Biochemist: A phenylalanine in a surface loop stands out at this site on the MobA-like NTP transferase domain-containing protein from Pluralibacter gergoviae. We start from a 65-residue minibinder.

Target: MNTPGIIILAAGLGTRFRRAGGVGNKLLAPLADGALLLEQTLAHAQASGLPPVVVTRPEYAEILTLAQRRGVRTVCLPSGGSGESIAAGVRAAQARAGWLIVPGDMAWITAEDHRRVAQALAEGAEQVRLRWQGFPGHPVGFSAAWRERLLALRGDSGARALLDSALLRAIDAHVGVIRDADLPGLSGRF

Starting binder: SFEEMVPGMLEAKGYVEEARRKGVPGAKEVMDVYADAMSWDPDSEETSEEILDRAIEEARRLAAQ

The two are predicted to dock like this:
């Protein structure tokens, strides 16, 4: 396979969301147009032409149903942190030319954003990420050279420790690449 | 909300840039620490607003040196 895969992280316990007063699973919260938060994230990933997998927990039945309805493969584990979730996604897409890592609640990362990261990997970059106004964002892409290091990830710091400023290509983009979801139960609209 | 947080994010960035111009150690890392917390730790015990408030406070402290 000559293109990278997209790893959508959807196995978080929702601690931050619930501490802010959120009810249920943030990824299933409706946006203003009625789409679910995760659904919009998946739609943009699918529109890129790169194959996504959703990494989630076996007890998140609604997320599994949502992914199935969209024809997106899922990977389940009782994740202990974002490092383990990334490793599981890479294992499921192990033969890919690289991986784009995207948190499931970052619904404003567009199809073109995914393609820009994939193109930079195809041009030989080993690590790529989008940024806005100096704020590092997503997707975060790794070439296949990083397979074994990604497979070994553990803990709750994602792929942070693998990022090397000497190798990382940062690409200026738009505010959506750093936008996480608003707190839907507190602000009324997504 | 994210939109309500944007002015604070740009404020922190401004302080970090000032601290860097003065050569204050640790200024660069303030933005990285904030971004890492938002990007890689969805189950942090702090809210997004609490993380931002700490980043602004630290950036302001460094810029004042």
């Amino acid at each position: 396979m000559n293109t990278p895969g997209i790893i959508i992280l959807a196995a978080g316990l929702g601690t931050r969301f619930r501490r802010a007063g959120g009810v249920g699973n943030k990824l299933l919260a409706p946006l203003a147009d009625g789409a679910l938060l995760l659904e919009q994230t998946l739609a943009h990933a699918q529109a890129s032409g790169l194959p996504p997998v959703v990494v989630t927990r076996p007890e998140y039945a609604e997320i599994l149903t949502l992914a199935q309805r969209r024809g997106v493969r899922t990977v389940c584990l009782p994740s202990g942190g974002s490092g383990e979730s990334i490793a599981a996604g890479v294992r499921a897409a192990q033969a890919r030319a690289g991986w784009l890592i995207v948190p499931g609640d970052m619904a404003w990362i567009t199809a073109e954003d995914h393609r820009r990261v994939a193109q930079a990997l195809a041009e030989g970059a080993e690590q790529v990420r989008l940024r806005w106004q100096g704020f590092p964002g997503h997707p975060v892409g790794f070439s296949a050279a990083w397979r074994e290091r990604l497979l070994a990830l553990r803990g709750d710091s994602g792929a942070r420790a693998l990022l090397d400023s000497a190798l990382l290509r940062a690409i200026d983009a738009h505010v959506g690449v750093i936008r996480d979801a608003d707190l839907p139960g507190l602000s009324g609209r997504f | 909300s994210f939109e309500e947080m944007v002015p604070g994010m740009l404020e922190a960035k401004g302080y970090v840039e000032e601290a860097r111009r003065k050569g204050v150690p640790g200024a660069k890392e303030v933005m990285d620490v904030y971004a890492d917390a938002m990007s890689w730790d969805p189950d942090s015990e702090e809210t997004s607003e609490e993380i931002l408030d700490r980043a602004i406070e630290e950036a302001r402290r460094l810029a004042a040196q």

Structural biologist: That residue is the target's F135. All structures here are models, and every effect on binding is predicted from them, not measured.

Biochemist: What happens with K13→L + E45→V in the binder?

Structural biologist: The calculation strongly disfavors it. K13, in helix 1, hydrogen-bonds to target Q133 and lies against F135, while loop residue E45 rests on target R19. Neither replacement side chain can hydrogen-bond, but the variant cannot be placed reliably, so the cause is uncertain.

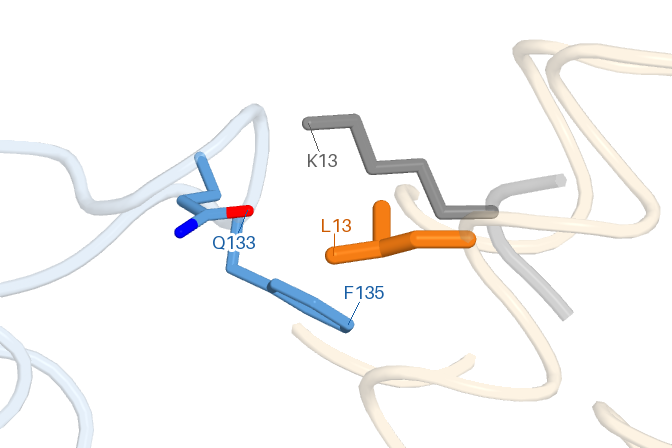
K13→L near target Q133 and F135, with the old side chain gray, the new one orange and target residues blue. Each close-up shows one of several predicted models, with close polar atoms joined by dashes; a bond that most other predictions lack is treated as absent in the text.

Biochemist: And S1→H + W40→Q + S48→E?

Structural biologist: Heavily disfavored, with no trustworthy docking. W40, in helix 2, fills a pocket lined by target I86, I101, V140 and S157 through R160, which a smaller, polar glutamine probably fills poorly. Yet S1 grazes target D182 and S48 hydrogen-bonds to target D180, so acidic E48 could also hurt.

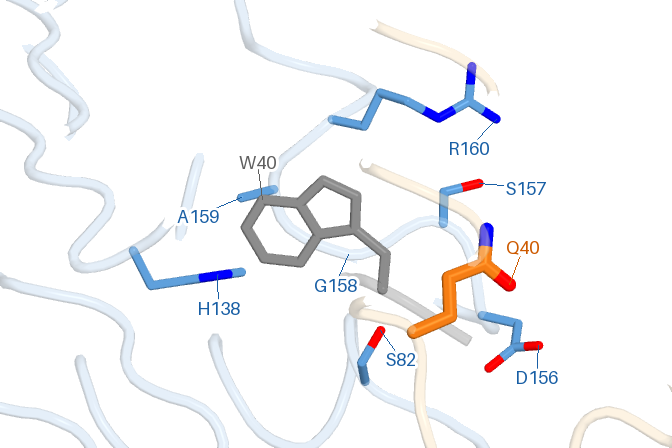
W40→Q beside target S82, H138 and D156 through R160.

Biochemist: How does W40→F + D43→N + S48→N fare?

Structural biologist: It is disfavored. F40 meets target H138 instead of the pocket. Loop residue D43 hydrogen-bonds to the backbone of target L13, G14 and T15, whereas N43 keeps only the L13 bond; backbone NH groups generally suit a carboxylate. N48 switches from target D180 to R16. Any of these could contribute.

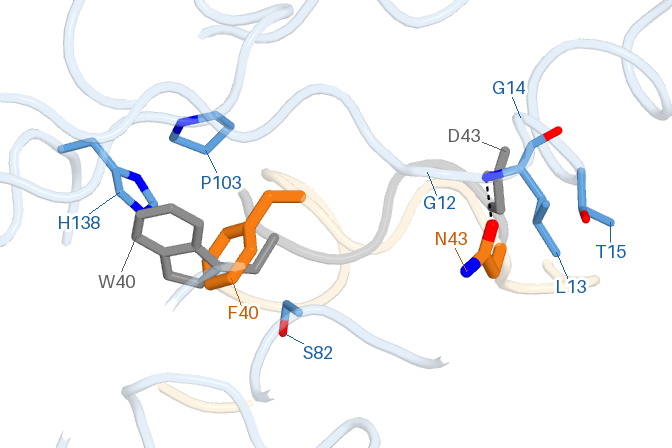
W40→F + D43→N near target G12 through T15, S82 and H138, with the old binder overlaid on the new pose.

Biochemist: What about A12→L + D41→S?

Structural biologist: The calculation favors this pair, making it the running best. A12 has no lasting contact, while L12 just reaches target F135. S41 keeps the backbone bond to target R16 and replaces a like-charge encounter with target D156 by a hydrogen bond to its backbone. Either substitution might help.

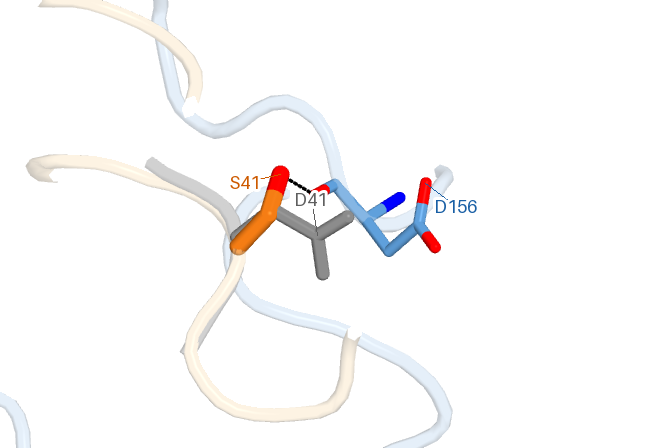
D41→S beside target D156.

Biochemist: From there, S1→D + M9→F + E46→D?

Structural biologist: That is strongly disfavored. F9, in helix 1, extends methionine's contact with target F135 to W132 and I178. D1 loses a faint touch on target L183 and G185, D46 stays peripheral, and binder P42 and I51 let go of target R16. These mixed changes give no clear explanation.

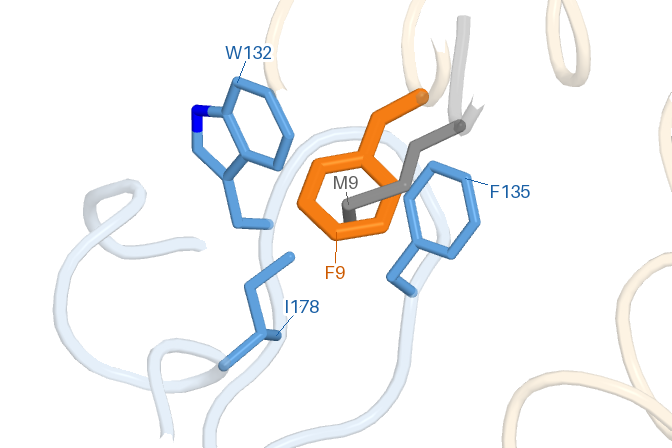
M9→F among target W132, F135 and I178.

Biochemist: And M9→D + E50→R?

Structural biologist: It falls far behind in the calculation, with no dependable placement. Aspartate puts charge where M9 covers target F135, and arginine turns E50's salt bridge with target R19 into a possible repulsion. Both are plausible liabilities.

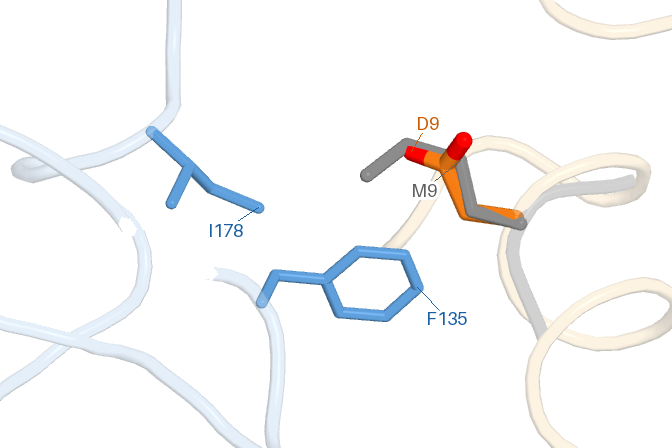
M9→D near target F135 and I178, with the variant overlaid on the earlier pose.

Biochemist: What does S1→F + K13→D do?

Structural biologist: The calculation disfavors it. F1 turns a glancing contact into packing against target L183 and P184. D13 still meets target F135 but loses Q133, which suggests that lysine's reach and hydrogen bond matter more than the terminal gain.

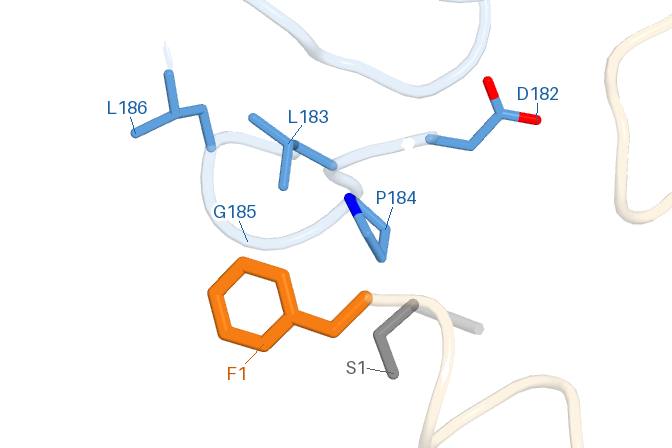
S1→F beside target D182 through L186.

Biochemist: How about M38→Y + S41→D + S48→Y?

Structural biologist: This variant is favored and becomes the running best. M38, in helix 2, offers a backbone bond to target R16; Y38 instead lies against target P136 and I178 and hydrogen-bonds to P136's backbone. Y48 keeps a bond to R16 and adds packing there and against target D180 and D182. Restoring D41 gives up the bond to target D156, so the tyrosines may be compensating.

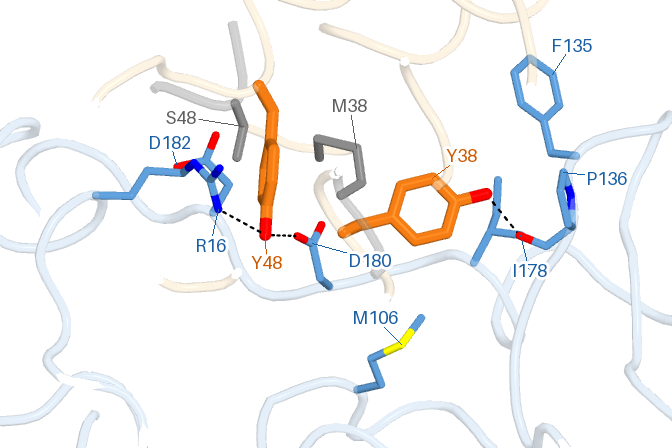
M38→Y + S48→Y among target R16, P136, I178, D180 and D182.

Biochemist: On that design, D43→L + E46→R?

Structural biologist: Disfavored by a wide margin. L43 touches target G12 and K26, but its side chain cannot replace aspartate's hydrogen bonds to the target's L13 and G14 backbone. R46 loses the backbone bond to target R16 and brings like charge near it. The binder loop probably needs those polar contacts.

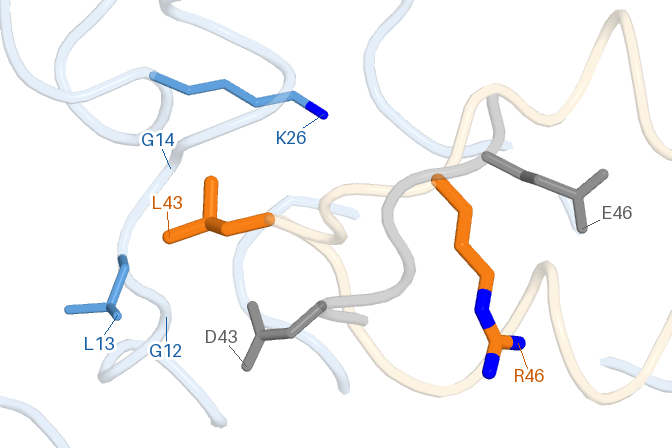
D43→L + E46→R near target G12, L13, G14 and K26, with the old binder overlaid on the new pose.

Biochemist: What of A37→D + Y38→W + W40→Q?

Structural biologist: The calculation strongly disfavors it. The binder shifts: W38 leaves target P136 and I178 for W40's former pocket, and Q40 moves toward target G12, S79 and G81. D37 turns a slight contact with target R16 into a salt bridge, but binder D36 loses its bridge to target R160. The pocket seems to attract tryptophan even at the expense of other contacts.

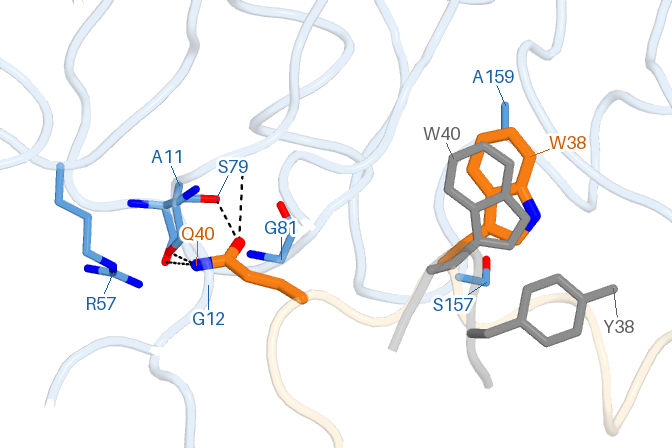
W40→Q + Y38→W near target G12, S79, G81, S157 and A159, with the old binder overlaid on the new pose.

Biochemist: And Y34→F + E46→M + Y48→P?

Structural biologist: Again heavily disfavored. F34 preserves tyrosine's contact with target F135, but M46 and P48 both lose hydrogen bonds to target R16, and P48 gives up the packing against target D180 and D182. Proline might also disturb the start of helix 3.

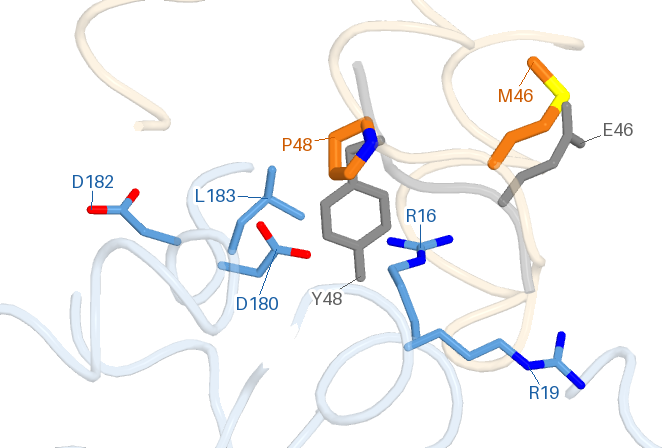
Y48→P + E46→M near target R16, R19, D180 and D182.

Biochemist: How does S39→F + E45→D come out?

Structural biologist: It is sharply disfavored. D45 retains the backbone bond to target R19. F39 trades serine's hydrogen bond with target R129 for packing against M106, H138 and I178, while binder D36 and Y38 change partners. The ring may crowd its neighbors.

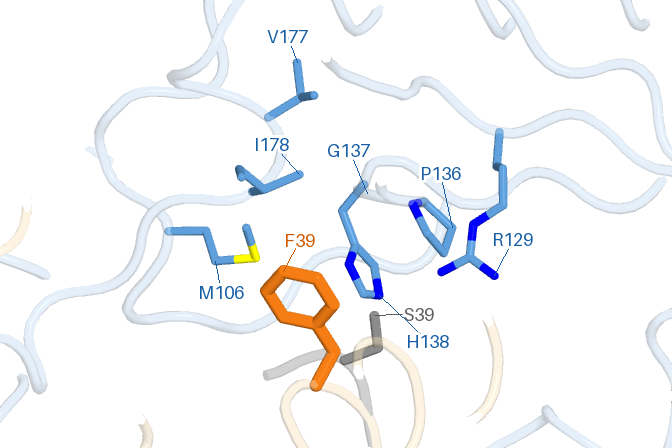
S39→F among target M106, R129, H138 and I178.

Biochemist: What about A37→Y + T47→L?

Structural biologist: The calculation puts it far below the running best. Y37 loses alanine's faint contact with target R16, while L47 goes from grazing the target to resting against its R19 and A20. Binder D36 and Y38 again rearrange, but the contacts leave so large a drop unexplained.

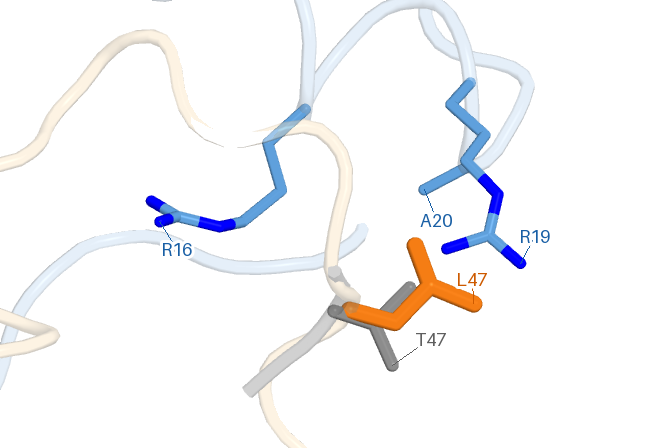
T47→L beside target R16, R19 and A20.

Biochemist: And M9→F + A35→S + E45→Q?

Structural biologist: The calculation is essentially indifferent, so the running best stands. F9 adds target W132 to F135 and I178, S35 keeps alanine's contact with target P136, and Q45 keeps the backbone bond to target R19. Phenylalanine thus seems tolerable here, and its earlier poor showing may reflect the accompanying substitutions or background.

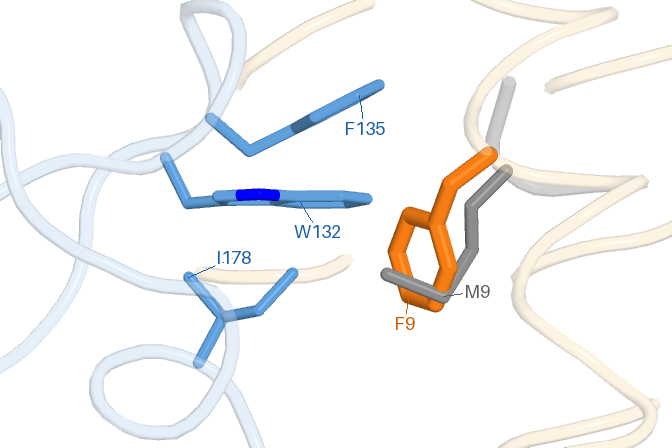
M9→F against target W132, F135 and I178.

Biochemist: What happens with Y48→S + I51→L?

Structural biologist: This pair is favored and is carried forward. S48 exchanges tyrosine's broad contacts for a hydrogen bond to target D180, and L51 loses isoleucine's slight touch on target R16. Binder K28 gains a bond to the target's G134 backbone, and D36 a salt bridge to target R129. The benefit may be indirect. Y38 also leaves target P136, so losing that contact need not be costly.

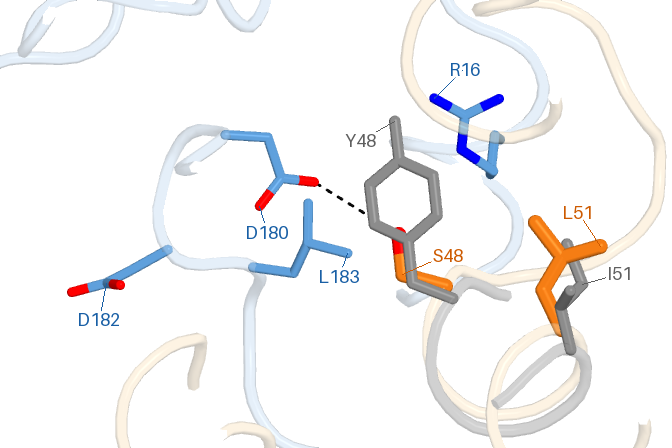
Y48→S + I51→L near target R16, D180, D182 and L183.

Biochemist: From that design, K28→H + V33→I?

Structural biologist: It is disfavored by the calculation. Both positions in helix 2 lose touch with the target: K28's bond to G134 goes, as does V33's marginal contact with R160. Histidine may be too short to replace lysine.

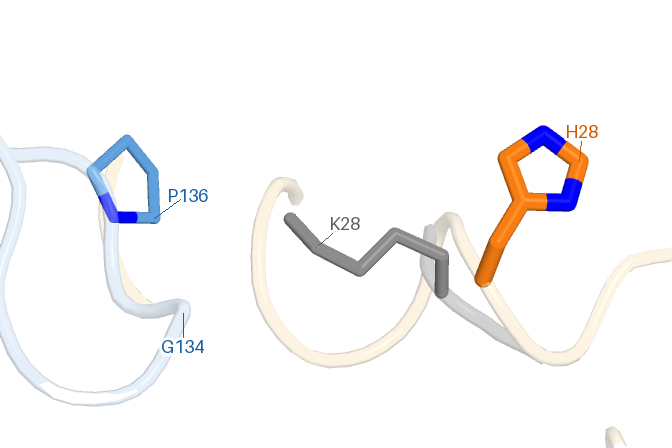
K28→H near target G134 and P136.

Biochemist: And M31→A + Y38→F?

Structural biologist: The calculation strongly disfavors them. A31 loses methionine's packing against target G134 and F135. F38 only skims target I178 and D180, without Y38's bonds to the backbones of target R16 and I178. Both the missing bulk and the missing hydroxyl could matter.

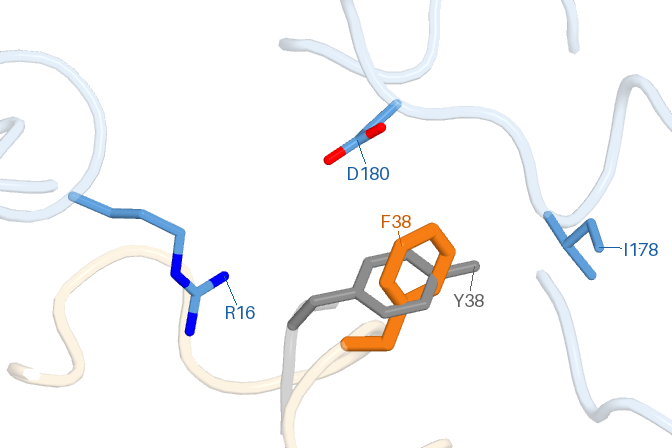
Y38→F near target R16, I178 and D180.

Biochemist: Which design comes out best overall?

Structural biologist: The one carrying A12→L + M38→Y + I51→L, with D41 and S48 back as they began. It is strongly favored over the start and its interface is confidently modelled, though real binding is unknown.

Final binder: SFEEMVPGMLELKGYVEEARRKGVPGAKEVMDVYADAYSWDPDSEETSEELLDRAIEEARRLAAQ

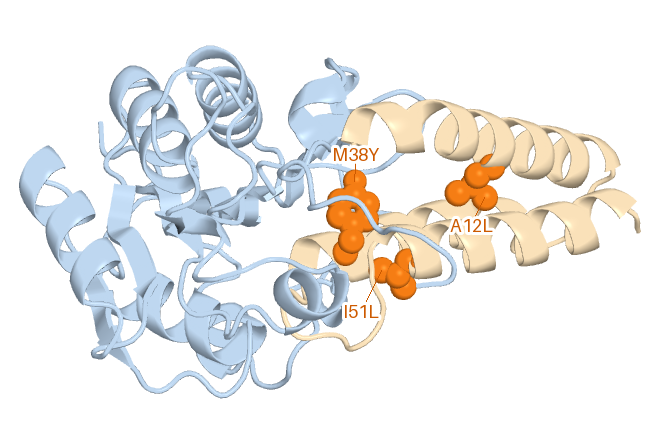
The final complex, with the target pale blue, the binder pale orange and side chains that differ from the start as orange spheres.

Biochemist: So what does this target want from a binder?

Structural biologist: The predictions favor tryptophan at binder position 40, in the pocket by target I86, I101 and V140, and aspartate at 43, against the target's L13 to T15 backbone. They favor nonpolar cover for target F135 from M9, L12, M31 and Y34, with F2 against target V175, I178 and R179. Around these, K13 and K28 reach target Q133 and G134, Y38 bonds to target I178's backbone, and a small S48 meets target D180. Acidic E3, D36 and E50 pair with target R179, R129 and R19.

They disfavor variants that replace W40, D43 or those lysines, shrink M31, put charge at 9, reverse it at 50, or add bulk at 37 or 39. Because the substitutions come in groups, each preference is an inference, and extra contacts alone do not ensure better predicted binding.